The target was an Hpt domain-containing protein from Pelagibacterium.

Target sequence: MASVSSLPVTEPGRPQSTVRPIDLVHLARQTLGDDALKIEVLRLFNQQIVLYFDRVRAAVDPHEISMGLHTLKGAAQGVGAFVLAETVRAAERDYTATQRLDEETLDDIAMAVNEVEAYVSALIETADAAEAMRQ

Starting minibinder sequence: SSEREAFLRYLESEEFRERVQQSQNRVSSVRRRVRGANSAAAPRIIRLLAILAEQVPEFFDEAQRRRRQ

The predicted pose of the binder on its target:
Amino acid sequence: MASVSSLPVTEPGRPQSTVRPIDLVHLARQTLGDDALKIEVLRLFNQQIVLYFDRVRAAVDPHEISMGLHTLKGAAQGVGAFVLAETVRAAERDYTATQRLDEETLDDIAMAVNEVEAYVSALIETADAAEAMRQ
Amino acid sequence: SSEREAFLRYLESEEFRERVQQSQNRVSSVRRRVRGANSAAAPRIIRLLAILAEQVPEFFDEAQRRRRQ
């Protein structure tokens, strides 16, 4: 039982606007402009992305780490989570060069994954609420 | 490590089994919907989602091997 009071840090971001965790135009194209399909894709993505990152964190075999990073990157690119994809790509590049996946790199990926997961969860909740209103 | 052990125990849980079933059902549902739409872009996203779902059975097989010890 951990009562973690993790208040969102309201520190100023970069001067320019922050990119959304999911590029919704990209996702709409991939899901054929079908909102129901989009939501189903997001549900599946959210179910799997955290599991696959946990696999990378648990792995000790270099091949498993490398394939896990590659899979995370590909999944993120597919749904339009381009910030997450670039974070993973940087980690993949560093791992190839050093054969180490240090704690700072894992924390960067974890933060990006959590941001995407929260964003996707909010999209799903909004869609579910809208559907319930029409019933 | 302790993270690895916790992850492998999770793979033995009912929660994980339900997640596997949900994922497979959702992939099937997505495939059917995309097939009805008949779009050239659809195979890319369906293959990506199938790849995500395929890795879950591999974890399940690993957990089963460890449980039999």

All structures were computer models, and every effect on binding was predicted from them rather than measured.

The first mutant carried F7L, and predicted binding was unchanged. In the binder's first helix, Phe7 had rested against target Leu51, Asp54, Arg55 and Ala58. The smaller leucine kept Asp54 and Ala58 and reached Arg57, but let go of Leu51 and Arg55. Binder Leu11 and Val20 moved onto those vacated residues, which may have compensated. The starting design remained the incumbent.

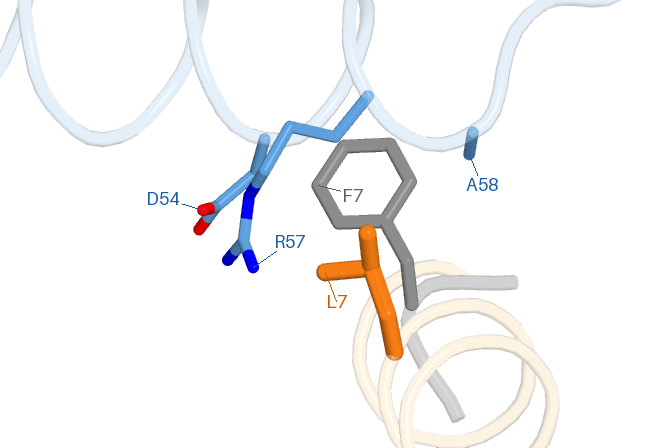
F7L beside target Asp54, Arg57 and Ala58, with the old binder laid onto the new pose; the old side chain is gray, the new one orange and the target's residues blue. Throughout, dashed lines are the polar contacts of just the one model drawn; the text goes by what most predictions agree on, which may be fewer bonds.

L48W with E54L, both in the third helix, was computed to be unfavorable. Binder Leu48 had lain against target Gly78, while binder Glu54 only grazed target Tyr52. The mutant could not be placed reliably on the target. A glycine lets a neighboring helix come close, so tryptophan may have been too bulky there, although the two replacements were not separated.

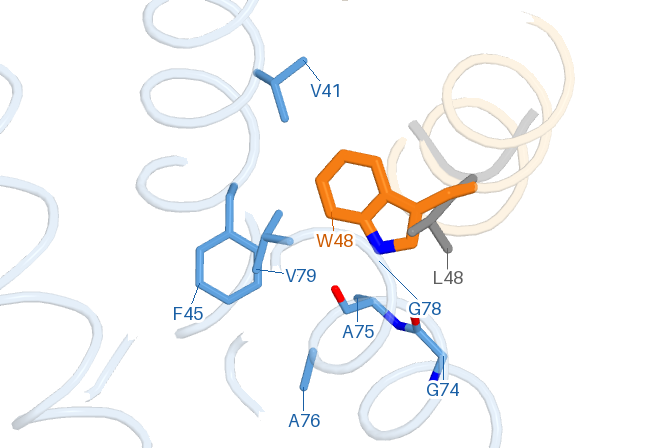
L48W near target Val41, Phe45, Gly74, Ala75, Gly78 and Val79.

With R26Q and S29I in the second helix, predicted affinity rose. Binder Arg26 had formed a salt bridge with target Glu40, but close to the like charge of target Arg43. Glutamine hydrogen-bonded to the side chain and backbone of Glu40 and still lay against Arg43 and Leu44. Binder Ile29 also packed against Glu40, whereas serine had made no lasting contact. Either charge relief or added packing could have accounted for the gain. This mutant became the incumbent.

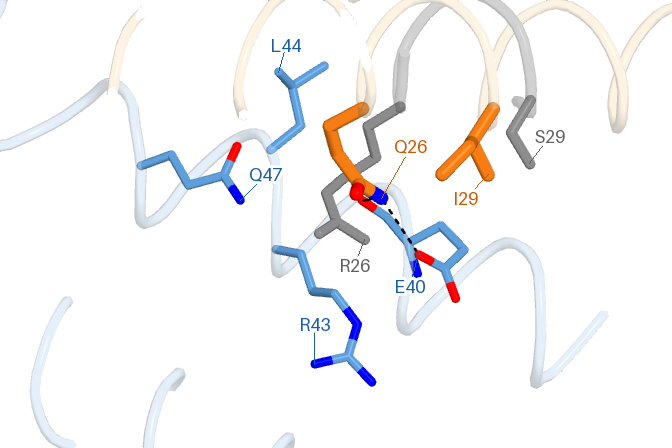
R26Q and S29I with target Glu40, Arg43, Leu44 and Gln47.

The pair S23T and V30I outperformed the new incumbent in silico. Binder Thr23 preserved the serine's hydrogen bond to target Gln48. Binder Val30 had touched target Glu40 and Val41, and the longer isoleucine extended to Leu37 and Leu44 as well. Fuller coverage of this largely nonpolar patch was a plausible cause, though the threonine may have contributed. Both replacements were carried forward.

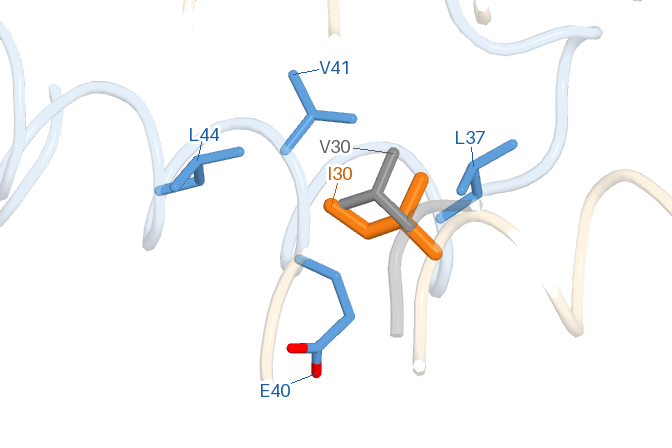
V30I among target Leu37, Glu40, Val41 and Leu44.

Combining Q26N with L48M reduced predicted binding. The shorter asparagine at binder position 26 hydrogen-bonded to target Gln47 instead of Glu40. Binder Met48 turned toward target Val41, leaving the Gly78 and Val79 surface that leucine had covered. Each replacement thus gave up an established contact, and neither was kept.

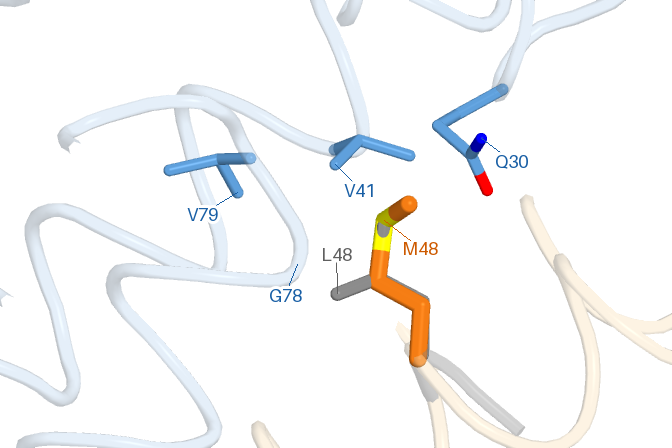
L48M with target Gln30, Val41, Gly78 and Val79.

I30V together with R33M was expected to hurt badly. Binder Ile30 had spanned the patch from target Leu37 to Leu44, and binder Arg33 had leaned on Leu37. No dependable pose emerged for the mutant. Since earlier designs had docked with Val30, the return to valine seemed an incomplete explanation, and the loss of arginine may also have mattered.

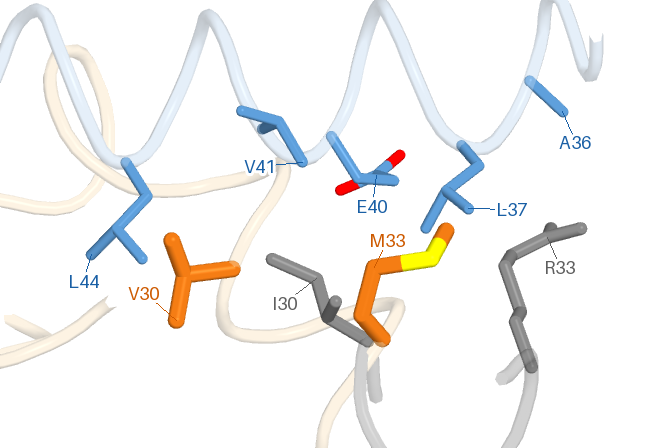
R33M and I30V, laid onto the earlier design's pose, near target Ala36, Leu37, Glu40, Val41 and Leu44.

On its own, L48E made predicted affinity fall sharply. Binder Leu48 had covered target Gly78 and Val79, and with glutamate the model found no convincing complex. Burying a carboxylate on a nonpolar surface strips away its water without supplying a partner charge, which probably explained the result.

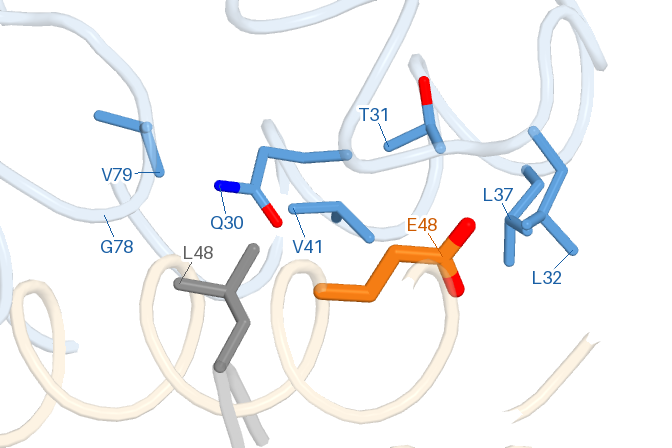
L48E, laid onto the earlier design's pose, near target Gln30, Thr31, Leu32, Leu37, Val41, Gly78 and Val79.

F7L, now applied to the current incumbent, was computed to be strongly unfavorable. Binder Phe7 had still been covering target Leu51, Asp54, Arg55 and Ala58, and the leucine mutant had no trustworthy pose. The same replacement had been neutral in the starting design, so its effect evidently depended on the surrounding sequence. The contacts did not reveal why.

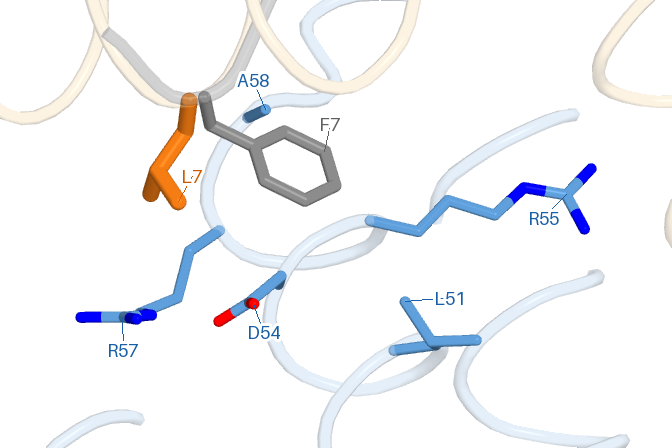
F7L near target Leu51, Asp54, Arg55, Arg57 and Ala58.

The reversion Q26R improved predicted binding. Binder Gln26 had by now retained only a hydrogen bond to target Glu40. Arginine restored the salt bridge and laid its long chain against target Arg43 and Leu44, apparently outweighing the nearby like charge. This hinted that the earlier gain had owed more to S29I than to R26Q, although the background had since changed. The mutant took over as incumbent.

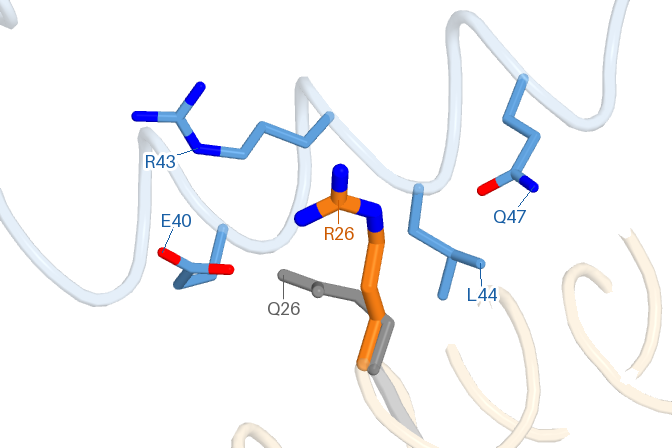
Q26R with target Glu40, Arg43, Leu44 and Gln47.

A mutant bearing F7L and A41G underperformed in silico. Binder Leu7 held target Asp54 and Ala58 but lacked the ring's contacts with Leu51 and Arg55, and binder Phe16 and Phe59 also came off Leu51. Binder position 41 merely brushed target Leu32 as either residue. Uncovering Leu51 was a likely cost, though glycine might also have loosened the third helix.

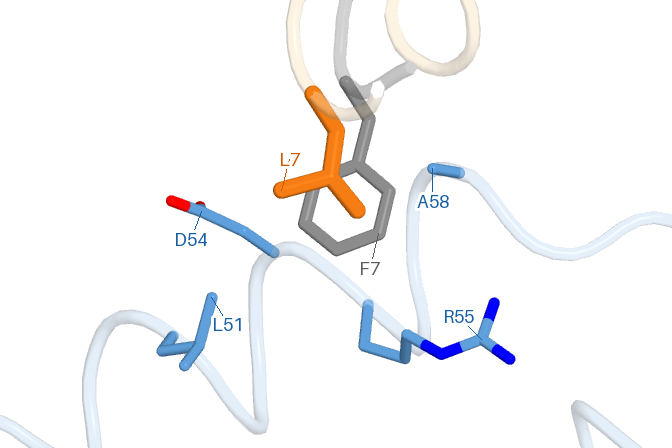
F7L with target Leu51, Asp54, Arg55 and Ala58.

Predicted affinity fell steeply with F7Q and A37E. Binder Gln7 only skimmed target Asp54, Arg57 and Ala58, where phenylalanine had packed firmly, and binder Arg4 lost its hydrogen bond to the Ala58 backbone. Binder Ala37 had scarcely touched target Leu32, and glutamate found no steady partner. A flexible amide was probably a poor substitute for the broad ring, but the added charge could have shared the blame.

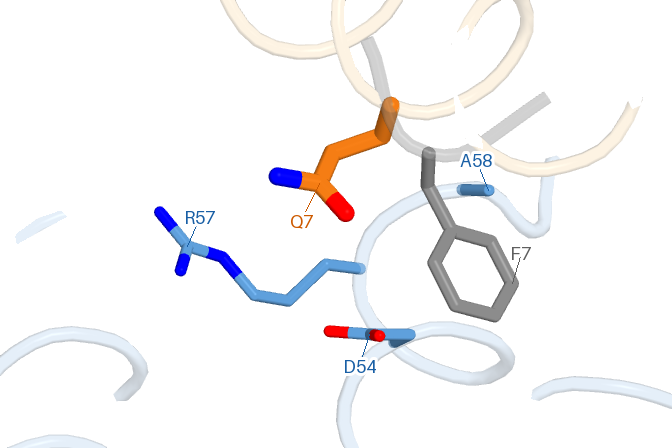
F7Q beside target Asp54, Arg57 and Ala58, with the old binder laid onto the new pose.

I30F with I45L was computed to be highly unfavorable. Despite its size, binder Phe30 touched only target Leu37 and Glu40, losing Val41 and Leu44. At binder position 45, isoleucine had met target Thr31, Leu37 and Val41, whereas leucine shifted to Leu32 and Leu37. Both replacements were hydrophobic, which suggested that shape mattered in this region as well as nonpolar character.

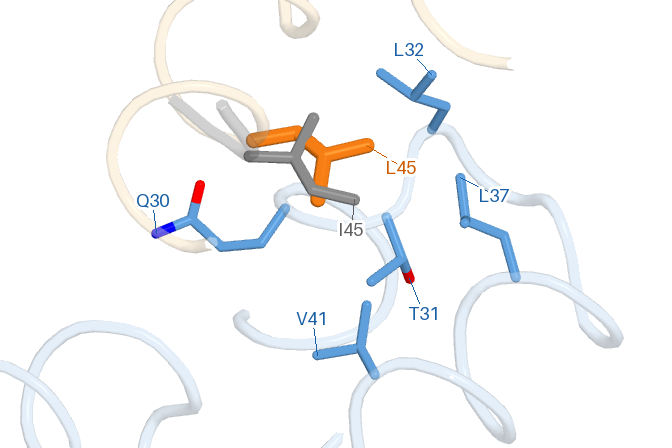
I45L among target Gln30, Thr31, Leu32, Leu37 and Val41.

Introducing I45N and F59D greatly reduced predicted binding. Binder Asn45 left the isoleucine's site for target Gln30, hydrogen-bonding to its backbone. Binder Asp59 made no stable contact, whereas phenylalanine had lain on target Leu51 and Arg55. The new hydrogen bond apparently could not repay the loss of nonpolar packing at both ends of the third helix.

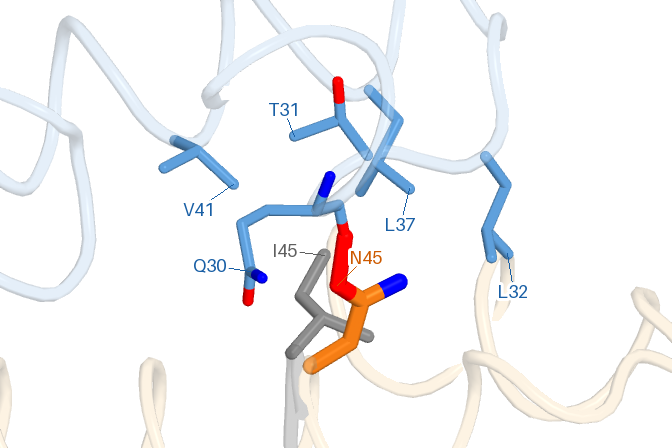
I45N with target Gln30, Thr31, Leu32, Leu37 and Val41.

V27E combined with L52H was expected to hurt severely. Binder Val27 had rested on target Leu44, and binder Leu52 on target Leu44, Phe45 and Ala75, with backbone hydrogen bonds to Gln48 and Tyr52. The mutant gave no credible docking. Both replacements put polar groups into the hydrophobic center of the interface, and either might have been enough to disrupt it.

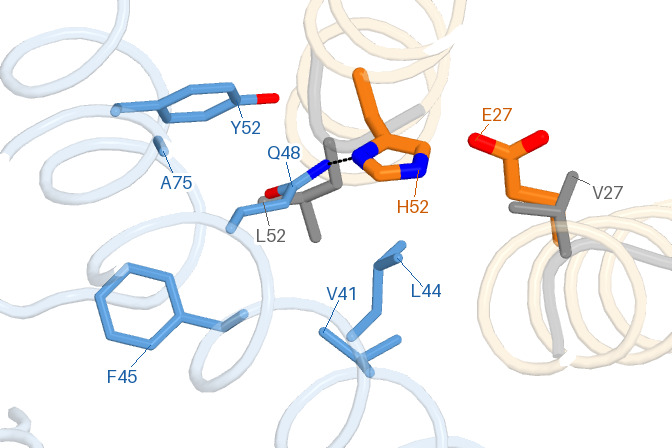
L52H and V27E near target Val41, Leu44, Phe45, Gln48, Tyr52 and Ala75.

For V56T with F59L, predicted binding was improved. Binder Val56 had hardly touched target Gln48 and Leu51. Threonine, similar in shape but bearing a hydroxyl, hydrogen-bonded to target Gln48 and Tyr52. Binder Leu59 preserved the phenylalanine's packing against target Leu51 and Arg55. The new hydrogen bonds offered the readiest explanation, though neither replacement was tested alone. The pair entered the incumbent.

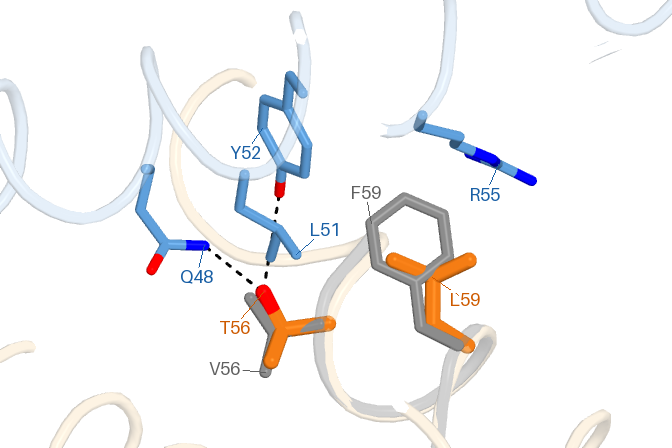
F59L and V56T with target Gln48, Leu51, Tyr52 and Arg55.

R19H and R26A together underperformed in silico. Binder Arg19 had hydrogen-bonded to the backbone of target Gln47 and packed against Gln47 and Leu51, while histidine kept only the Gln47 packing. Binder Ala26 still touched target Leu44 but forfeited the Glu40 salt bridge, the Gln47 hydrogen bond and the Arg43 contact. These losses were consistent with the earlier advantage of arginine at position 26.

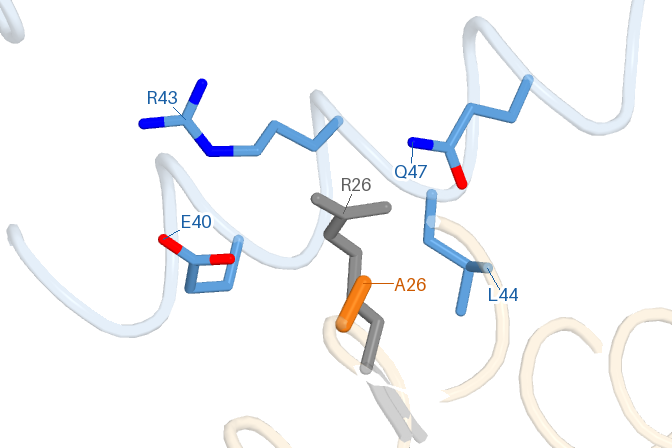
R26A with target Glu40, Arg43, Leu44 and Gln47.

With F7L and A37R, predicted affinity dropped a long way. Binder Arg37 gained what alanine had lacked: a salt bridge to target Asp34, along with packing and a backbone hydrogen bond to Leu32. Binder Leu7, however, retained only target Asp54, and binder Arg4 slipped off target Val60. New contacts with a target loop seemingly failed to offset the loosened first helix.

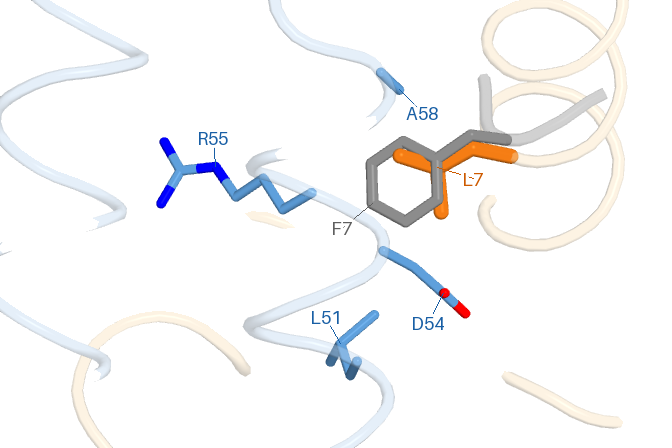
F7L near target Leu51, Asp54, Arg55 and Ala58.

R19H paired with I51A left predicted binding essentially unchanged. Binder His19 maintained the backbone hydrogen bond and packing with target Gln47, though it missed Leu51. Binder Ala51 lost the isoleucine's contacts with target Gly74 and Ala75, while binder Pro43 and Ile45 found new packing that may have compensated. The tolerance of histidine here pointed to R26A as the likelier cause of the earlier decline. The incumbent stayed in place.

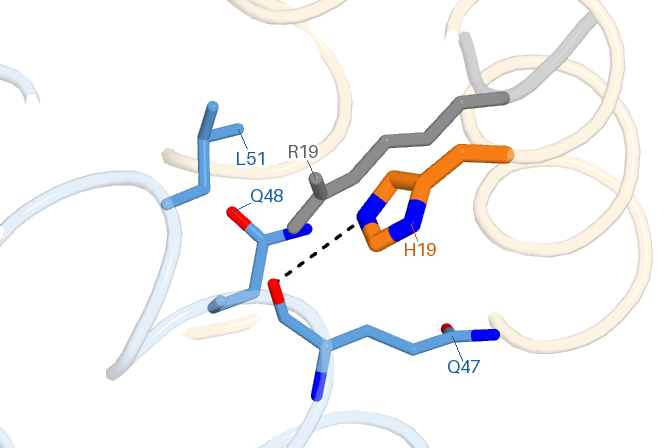
R19H with target Gln47, Gln48 and Leu51.

The best design overall was the incumbent established by V56T and F59L, which also carried S23T, S29I and V30I, with Arg26 restored. It far outperformed the starting design in silico, and its interface was modelled with confidence.

Final sequence: SSEREAFLRYLESEEFRERVQQTQNRVSIIRRRVRGANSAAAPRIIRLLAILAEQTPELFDEAQRRRRQ

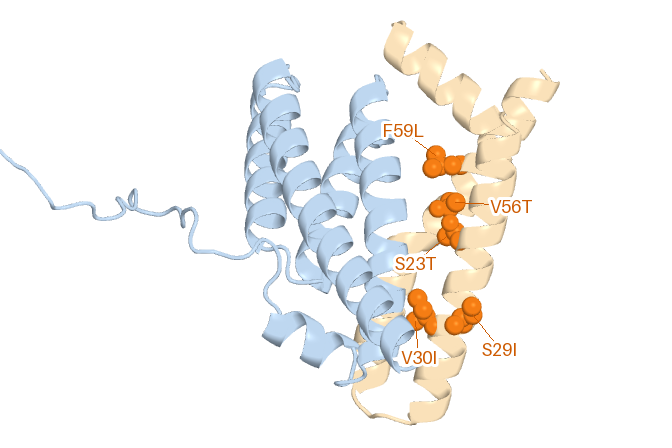
The final complex, with the target pale blue, the binder pale orange and the side chains that differ from the start as orange spheres.

The predictions favored a binder that covered the target's nonpolar helical surface with well-fitted aliphatic side chains. Binder Ile30 and Ile45 suited the region around target Leu37, Val27 and Leu52 covered Leu44, and Leu48 lay over Gly78 and Val79. At the target's Leu51 to Ala58 stretch, phenylalanine was the most dependable choice for binder position 7, while leucine sufficed at 59.

Polar groups were favored where they had partners: binder Arg26 at target Glu40, Thr23 at Gln47 and Gln48, and Thr56 at Gln48 and Tyr52. Binder positions 19 and 51 appeared more forgiving, and Ile29 had no steady contact in the final model. The clearest things to avoid were a charge at position 48 and, in the improved designs, shrinking Phe7. Evidence from paired replacements also argued against large aromatics at 30 or 48, polar residues at 27, 45, 52 or 59, and shorter side chains at 26.